The target was the hydrogenase maturation factor HypA from an unclassified Candidatus Micrarchaeota archaeon, possibly a single domain of it. The site comprised a helix and a neighbouring strand, with adjoining loop residues.

Target sequence: MILLHEMHLASELIEEARREGDDICEIEAEVGELAPITCEELLEALGKLVDWQVRLSEKQACVKCGCGFAGRPSIVAREHDLVLFKCPKCGRVPKVLEGDAIILKAVLKGGK

Starting nanobody sequence: EVQLVESGGGLVQAGGSLRLSCVASGITIKDAHMAWYRQPPGNERDWVATIGKNAVAYADSVKGRFTVSRDNAKNTLYLQMNSLEPEDTATYYCWDHDIKIWGQGTLVTVSS

Computed backbone of the complex, before any changes:
């Protein structure tokens, strides 16, 4: 089952890719582990919307906490469109440095 | 009766390689959304890799080392596992996302 927010996120990624041209055959993207969608969910949604080749990979998150911790956060729960996380040292919500977004990495156009 | 049957697991030294197979019967897996999951001892099942019609996706921990593929003529899903590490020790499961069935699992043990 594909949720509405998953189709919206996939559509936004497709729109971003199409800004690079009309003759797309493949895209590559990174999906942050704190993003509101998983690789598996995004892959399914993209498959419903385009016939392109799609390569996805997960990106580990990196955070910085006011307590001095820097590194990968403690993931508490994943809901449909929300990831709950905390500093593993002090339990507060740290600043995310990377790993909370879907990032288009490459667009391959026709002619390959 | 619909079944997924995994094989190819075993004991391997760190740095080694294994190829897992998942043979489907009772269904055709061409273009199906299929995945590999793994369950380390005493832990929950973790997503490893997904293959769709025109897409692949990998967990951060396995990207660059594992390759998911499919042979439609043999109705078989594969997981090529290279540069194995002790942390890859787990029971590996085949999953068909479209019809929501699991295989029985195949044990992979990576010794240091």
């Amino acid at each position: 089952m594909i949720l509405l927010h998953e189709m919206h996120l996939a559509s936004e990624l497709i729109e971003e890719a199409r800004r690079e041209g009309d003759d797309i055959c493949e895209i590559e993207a990174e999906v942050g582990e704190l993003a509101p969608i998983t690789c598996e969910e995004l892959l399914e949604a993209l498959g419903k919307l385009v016939d392109w080749q799609v390569r996805l990979s997960e990106k580990q998150a990196c955070v910085k906490c006011g307590c001095g911790f820097a590194g990968r956060p403690s993931i508490v729960a994943r809901e449909h469109d929300l990831v709950l996380f905390k500093c593993p040292k002090c339990g507060r919500v740290p600043k995310v440095l990377e790993g909370d977004a879907i990032i288009l990495k490459a667009v391959l156009k026709g002619g390959k | 009766e619909v079944q997924l049957v995994e094989s190819g697991g075993g004991l391997v030294q760190a740095g080694g390689s294994l190829r897992l197979s998942c043979v489907a019967s009772g269904i055709t897996i061409k273009d199906a959304h299929m995945a590999w999951y793994r369950q380390p001892p005493g832990n929950e099942r973790d997503w490893v890799a997904t293959i769709g019609k025109n897409a692949v996706a990998y967990a951060d921990s396995v990207k660059g080392r594992f390759t998911v593929s499919r042979d439609n003529a043999k109705n078989t899903l594969y997981l090529q596992m290279n540069s194995l590490e002790p942390e890859d020790t787990a029971t590996y499961y085949c999953w068909d996302h479209d019809i929501k069935i699991w295989g029985q699992g195949t044990l992979v043990t990576v010794s240091s």

All structures and binding effects described here were computed, and none was measured. Numbering is sequential along each chain and follows no antibody scheme.

At the start, the binder's CDR2 loop paired backbone to backbone with target Val54, Leu56 and Glu58. On the helix, target Glu40 was hydrogen-bonded to binder Tyr37 and Thr50, and target Cys39 lay against binder Trp47. Each candidate carried replacements in the binder and was compared with the parent, the best design up to that point.

## Candidate 1

The replacements p.Ala55Asn/p.Val56Leu/p.Tyr58Arg all lay in CDR2. Ala55 had rested against target Leu43 and Val54, while Val56 and Tyr58 had paired with the target strand, Val56 also touching Arg55. The candidate ranked lower and could not be placed reliably. A polar amide may have suited the nonpolar surroundings of position 55 poorly, though no replacement was isolated.

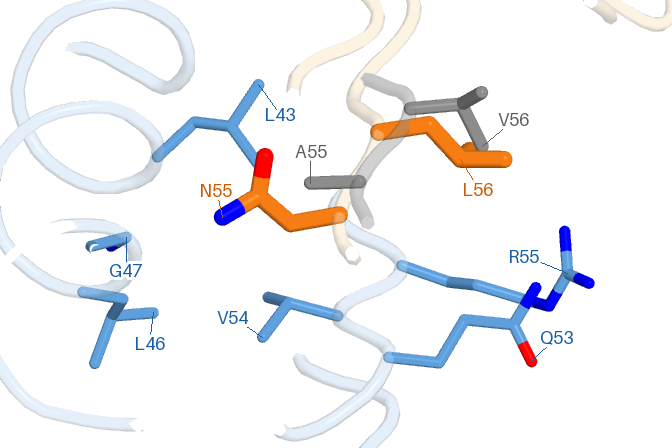
Binder p.Ala55Asn/p.Val56Leu near target Leu43, Val54 and Arg55, with old side chains gray, new ones orange and target residues blue. Here and below, any dashes link polar atoms that lie close in one sampled model; the text follows the consensus of the predictions, so the two can differ.

## Candidate 2

In p.Ala55Asp/p.Ala57Phe/p.Lys100Leu, the alanines had touched target Leu43, Val54 and Leu56, and Lys100 of CDR3 had made no lasting contact. Predicted affinity fell, and the binding mode was uncertain. A charge and a large ring may both have been hard to accommodate against this hydrophobic patch.

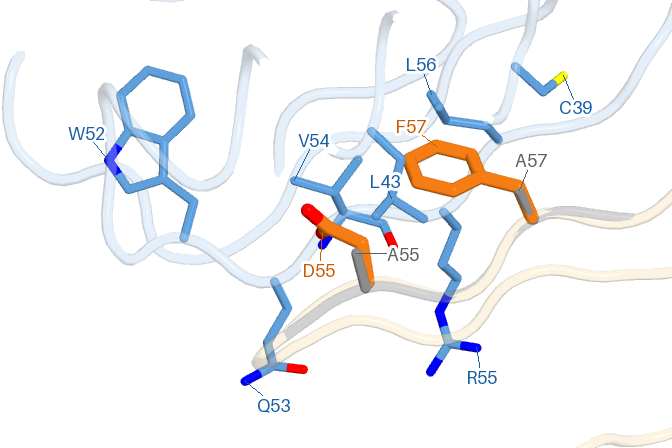
Binder p.Ala55Asp/p.Ala57Phe, overlaid on the parent's pose, near target Cys39, Leu43, Val54 and Leu56.

## Candidate 3

Next came p.His33Val/p.Val56Leu/p.Ala59His. His33 of CDR1 had leaned on target Glu44, Val56 had paired with the strand, and Ala59 had grazed target Glu58. The set was predicted to be harmful and gave no dependable complex. Leucine favours strand geometry less than valine does, which may have mattered here and in candidate 1.

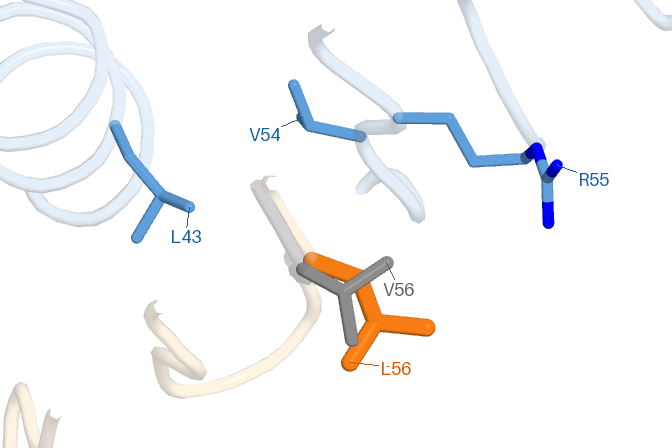
Binder p.Val56Leu beside target Leu43, Val54 and Arg55.

## Candidate 4

With p.His33Lys/p.Ala55Val/p.Ala57Gly, the residues exchanged were those touching target Glu44, Leu43 and Val54, and Leu56, respectively. This candidate was predicted to bind worse. Lysine might have been expected to complement the helix glutamates, but the placement was too uncertain to show such a pairing or explain the loss.

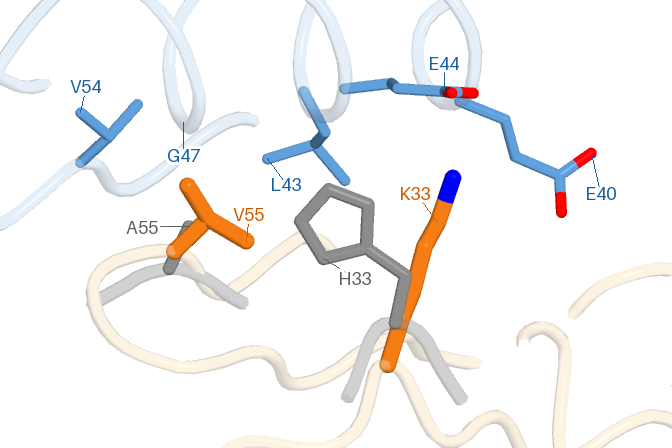
Binder p.His33Lys/p.Ala55Val near target Glu40, Leu43, Glu44 and Val54.

## Candidate 5

Before p.Thr50Asn/p.Ala55Met/p.Trp95Lys, Thr50 had hydrogen-bonded to target Glu40 and touched Leu43. Ala55 had met target Leu43 and Val54, and Trp95 had lacked a stable contact. The ranking was worse, with no well-defined pose. Threonine offers both a hydroxyl for a carboxylate and a methyl for a leucine, a combination that asparagine probably could not match, although the other replacements may have contributed.

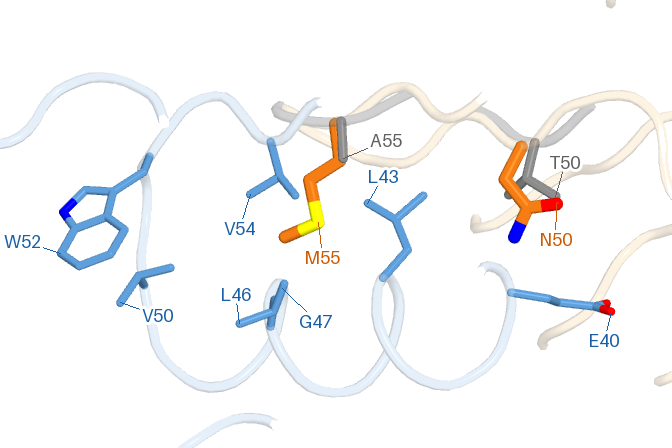
Binder p.Thr50Asn/p.Ala55Met near target Glu40, Leu43 and Val54.

## Candidate 6

The single replacement p.Asn54Ser shortened a residue that had hydrogen-bonded to target Gln53 and the Asp51 backbone, and had paired with target Val54. Predicted affinity fell, and the binder's position was unresolved. Serine could in principle keep the backbone pairing, so the loss pointed to the reach and hydrogen bonding of the amide.

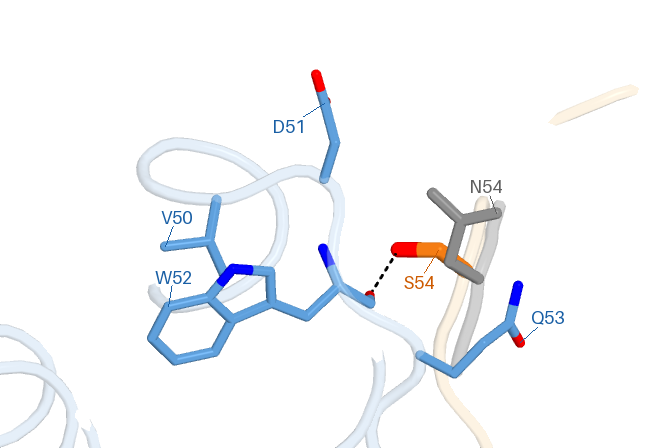
Binder p.Asn54Ser beside target Val50, Asp51, Trp52 and Gln53.

## Candidate 7

Consecutive residues were enlarged in p.Ala55Met/p.Val56Ile/p.Ala57Met. Between them, the originals had touched target Leu43, Val54, Arg55 and Leu56. The candidate ranked lower and lacked a trustworthy pose. The new side chains were all hydrophobic, so their combined bulk was a plausible cause, perhaps holding the paired backbones apart.

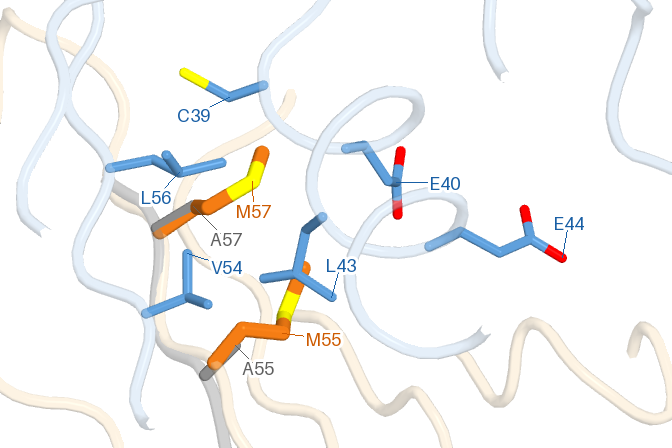
Binder p.Ala55Met/p.Ala57Met, overlaid on the parent's pose, near target Cys39, Leu43, Val54 and Leu56.

## Candidate 8

In p.Tyr58Gln/p.Ala59Arg/p.Lys100Gln, Tyr58 had paired with the backbone of target Leu56 and Glu58, Ala59 had brushed Glu58, and Lys100 had made no persistent contact. The candidate was predicted to bind far better and became the parent.

Gln58 kept the pairing, and Gln100 still had no regular partner. Binder Asp60 gave up a hydrogen bond to the target Gln60 backbone and formed a backbone bond with target Glu58. This extension of the strand pairing may have helped. Arg59, however, sat near the like-charged target Arg72, so the contacts explained the gain only in part, and no single replacement could be credited.

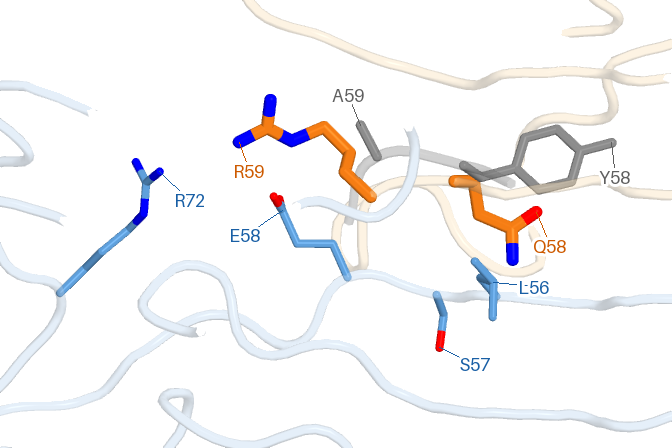
Binder p.Tyr58Gln/p.Ala59Arg near target Leu56, Ser57, Glu58 and Arg72.

## Candidate 9

The pair p.Thr50Val/p.Gln58Val replaced a hydrogen-bond partner of target Glu40 and a residue paired with target Leu56 and Glu58. Predicted affinity fell sharply, and no reliable arrangement emerged. Valine resembles threonine in shape but lacks its hydroxyl, so the glutamate probably lost a donor. An effect of Val58 could not be excluded.

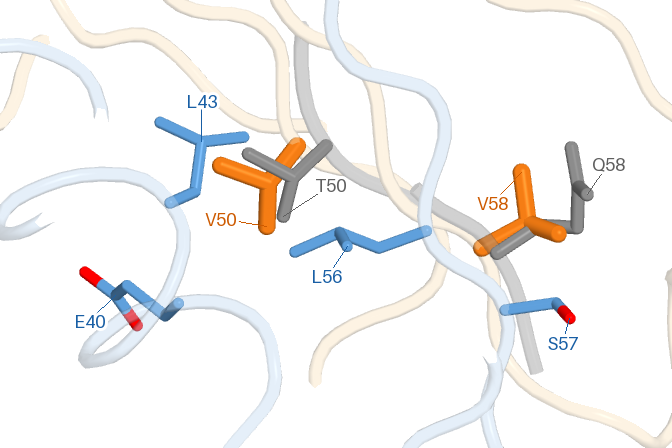
Binder p.Thr50Val/p.Gln58Val near target Glu40, Leu43, Leu56 and Ser57.

## Candidate 10

In the parent of p.Asn54Asp, Asn54 had hydrogen-bonded to target Gln53 and paired with target Val54. The replacement was predicted to be very harmful, leaving the pose in doubt. Aspartate has nearly the same shape, but its side chain cannot donate a hydrogen bond and would bring negative charge near target Asp51. With the serine result, this suggested a need for a neutral donor of sufficient length.

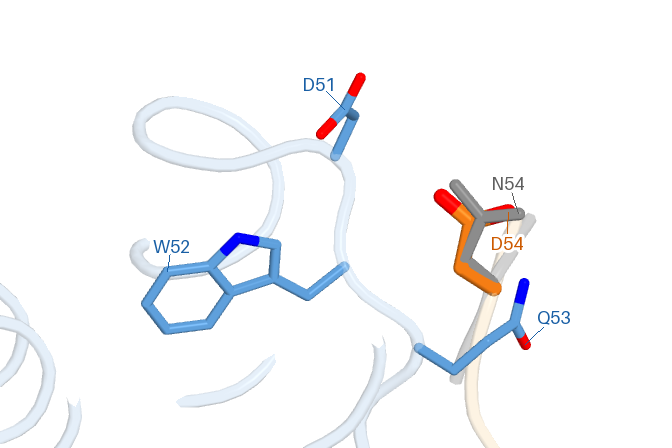
Binder p.Asn54Asp, overlaid on the parent's pose, beside target Asp51, Trp52 and Gln53.

## Candidate 11

Ahead of p.His33Asn/p.Ala57Val/p.Arg59Lys, His33 had only skimmed target Glu40, Leu43 and Glu44. Ala57 had sat against target Cys39 and Leu56, and Arg59 near target Arg72. The candidate ranked far worse and was not docked with any certainty. Crowding at position 57 was one possible reason, consistent with the earlier phenylalanine and methionine candidates.

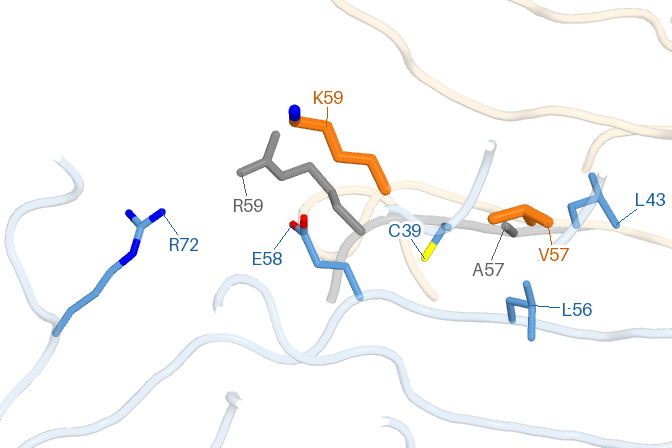
Binder p.Ala57Val/p.Arg59Lys near target Cys39, Leu56, Glu58 and Arg72.

## Candidate 12

The replacements p.Ala57Gly/p.Arg59Tyr removed the methyl touching target Cys39 and Leu56 and the positive charge near target Arg72. The candidate was predicted to bind much worse, without a credible pose. Relieving a charge repulsion would ordinarily help, so the parent's contacts offered no clear explanation.

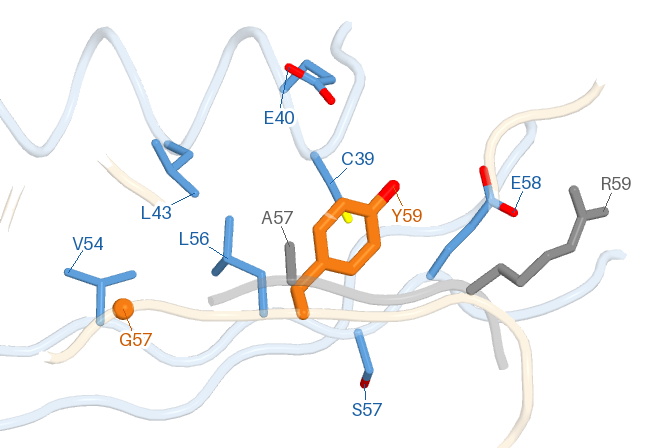
Binder p.Ala57Gly/p.Arg59Tyr, overlaid on the parent's pose, near target Cys39, Leu56 and Glu58.

## Candidate 13

On its own, p.His33Leu replaced the histidine that had lightly touched target Glu40, Leu43 and Glu44. Predicted affinity rose, and Leu33 was carried forward.

The leucine settled against target Glu44, which also gained a hydrogen bond from binder His97. Binder Ala57 reached target Leu43, while binder Trp47 lost its hydrogen bond and packing with target Glu40. Leucine probably fitted the aliphatic stem of Glu44 while leaving its carboxylate free for a polar partner. Valine, lysine and asparagine may have been too short or too polar, though each had been tried only in combination.

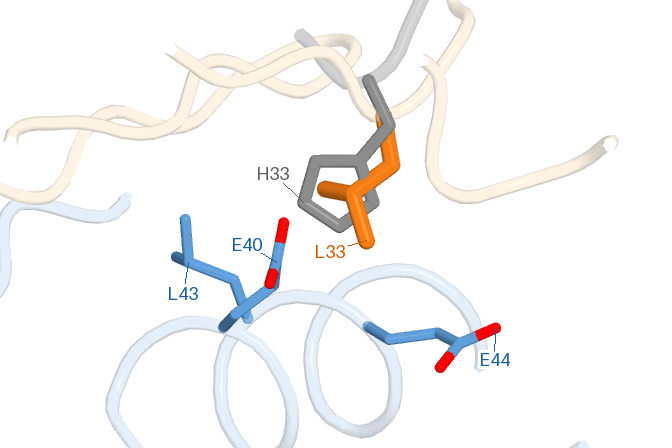
Binder p.His33Leu beside target Glu40, Leu43 and Glu44.

## Candidate 14

The CDR3 replacement p.Trp95Tyr altered a residue at the very edge of target Glu40. It ranked far lower. Tyr95 had no consistent target contact, and the bond from binder His97 to target Glu44 disappeared, although binder Trp47 regained contact with Glu40. The larger ring may have mattered indirectly, by supporting the conformation of CDR3.

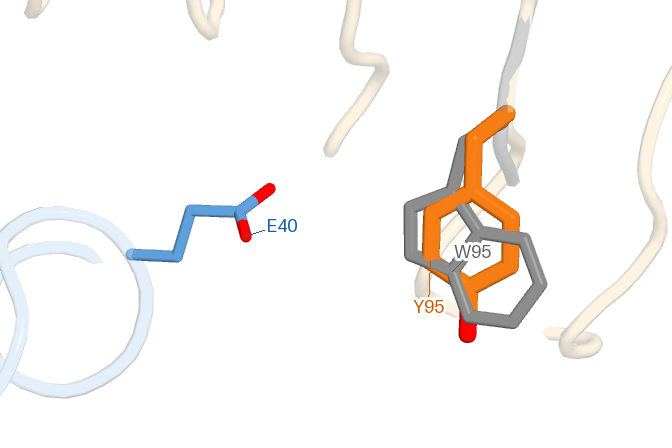
Binder p.Trp95Tyr near target Glu40.

## Candidate 15

In p.Ala55Val/p.Arg59Ala, Ala55 had been seated on target Leu43 and Val54, and Arg59 had made marginal contact with target Glu58. Predicted affinity fell steeply, and the complex was poorly defined. This was another loss accompanying removal of Arg59, which suggested a role beyond its sparse contacts, but the effect could not be separated from that of Val55.

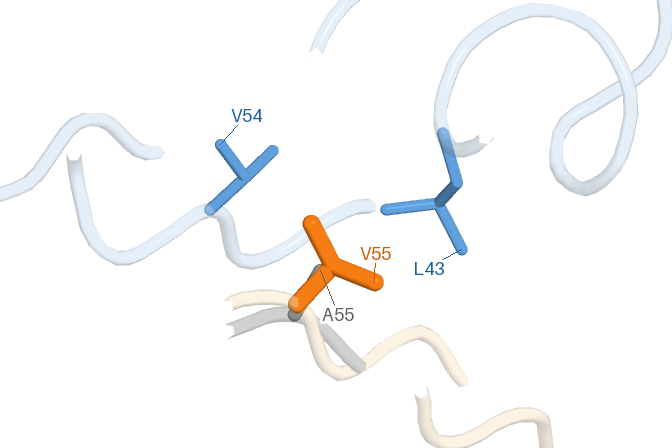
Binder p.Ala55Val beside target Leu43 and Val54.

## Candidate 16

With p.Ala55Pro/p.Gln58Met, the residue facing target Leu43 and Val54 was changed along with one paired to target Leu56 and Glu58. The pair was predicted to be strongly harmful, and no convincing pose was found. Proline restricts the backbone and may have distorted the segment that aligned with the target strand.

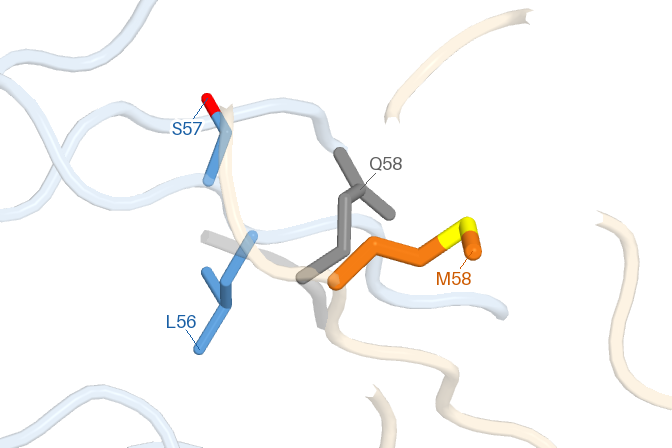
Binder p.Gln58Met beside target Leu56 and Ser57.

## Candidate 17

The pair p.Ala55Val/p.Ala57Gly enlarged the residue touching target Leu43 and Val54 and trimmed the one touching target Cys39, Leu43 and Leu56. The candidate ranked higher and became the parent.

Val55 kept the same partners, while Gly57 only brushed target Leu43 and Leu56. Binder Asn54 traded its hydrogen bond to target Gln53 for bonds to the backbone of Val50 and Trp52. Binder Trp47 gained contact with target Glu40 and lost it with Glu58.

Glycine may have made room for valine to sit on the shared hydrophobic patch. Each replacement had appeared without the other in a lower-ranking candidate, though alongside a change at position 59. Both had also appeared in candidate 4, with Lys33 and an earlier parent, so their predicted benefit evidently depended on context.

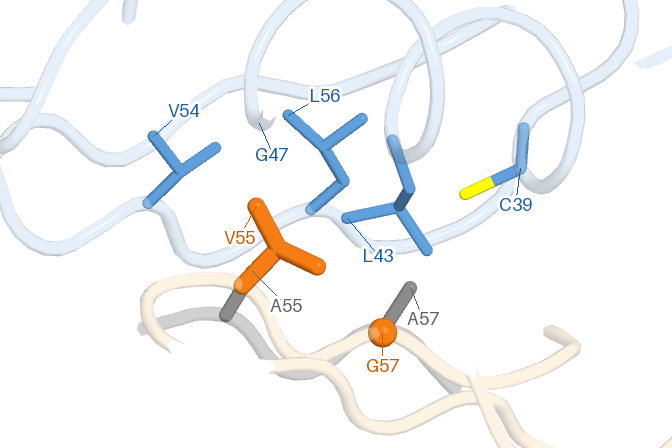
Binder p.Ala55Val/p.Ala57Gly near target Cys39, Leu43, Val54 and Leu56.

## Candidate 18

Before p.Leu33Lys/p.Val56Ile/p.Gly57Ala, Leu33 had rested on target Glu44, Val56 had paired with the strand and touched target Arg55, and Gly57 had grazed target Leu43 and Leu56. The candidate was predicted to bind far worse and could not be positioned reliably. Lys33, Ile56 and the combination of Val55 with Ala57 had each occurred in earlier losses, so any of them might have been responsible.

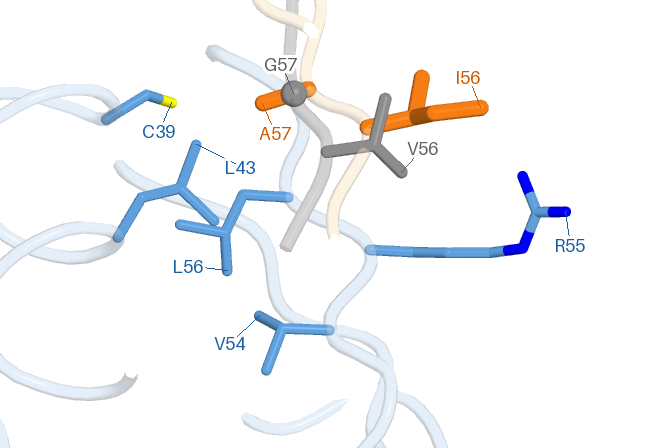
Binder p.Val56Ile/p.Gly57Ala near target Cys39, Leu43, Arg55 and Leu56.

## The final design

Candidate 17 was the best overall. It carried p.His33Leu/p.Ala55Val/p.Ala57Gly/p.Tyr58Gln/p.Ala59Arg/p.Lys100Gln, ranked far higher than the start, and had a confidently predicted interface.

Final sequence: EVQLVESGGGLVQAGGSLRLSCVASGITIKDALMAWYRQPPGNERDWVATIGKNVVGQRDSVKGRFTVSRDNAKNTLYLQMNSLEPEDTATYYCWDHDIQIWGQGTLVTVSS

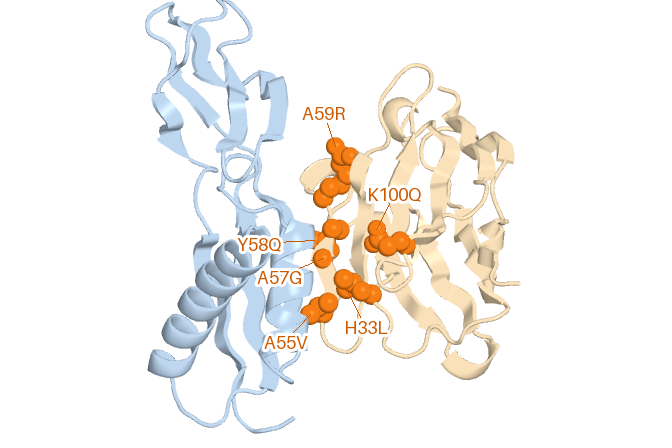
The whole final complex, with the target pale blue, the binder pale orange and side chains that differ from the start as orange spheres.

The predictions favoured a binder that paired with the target strand while covering the adjacent helix. Binder Asn54, Val56 and Gln58 supplied the backbone pairing with target Val54, Leu56 and Glu58. Position 54 also needed its neutral amide, which reached the backbone of target Val50 and Trp52. Facing the hydrophobic patch of target Leu43, Val54 and Leu56, compact side chains ranked best, with valine at 55 accompanied by glycine at 57.

On the helix, the favoured arrangement offered target Glu40 the hydroxyls of binder Tyr37 and Thr50, with Trp47 against target Cys39 and Glu40 and a nonpolar Leu33 against target Glu44. Binder Trp95 appeared worth keeping despite little direct contact, as, less certainly, did Arg59.

The clearest replacements to avoid were serine or aspartate at 54 and tyrosine at 95, each predicted to be harmful on its own. Evidence from combinations also argued against lysine at 33, loss of the hydroxyl at 50, polar or long side chains or proline at 55, anything larger than valine at 56, and anything larger than alanine at 57.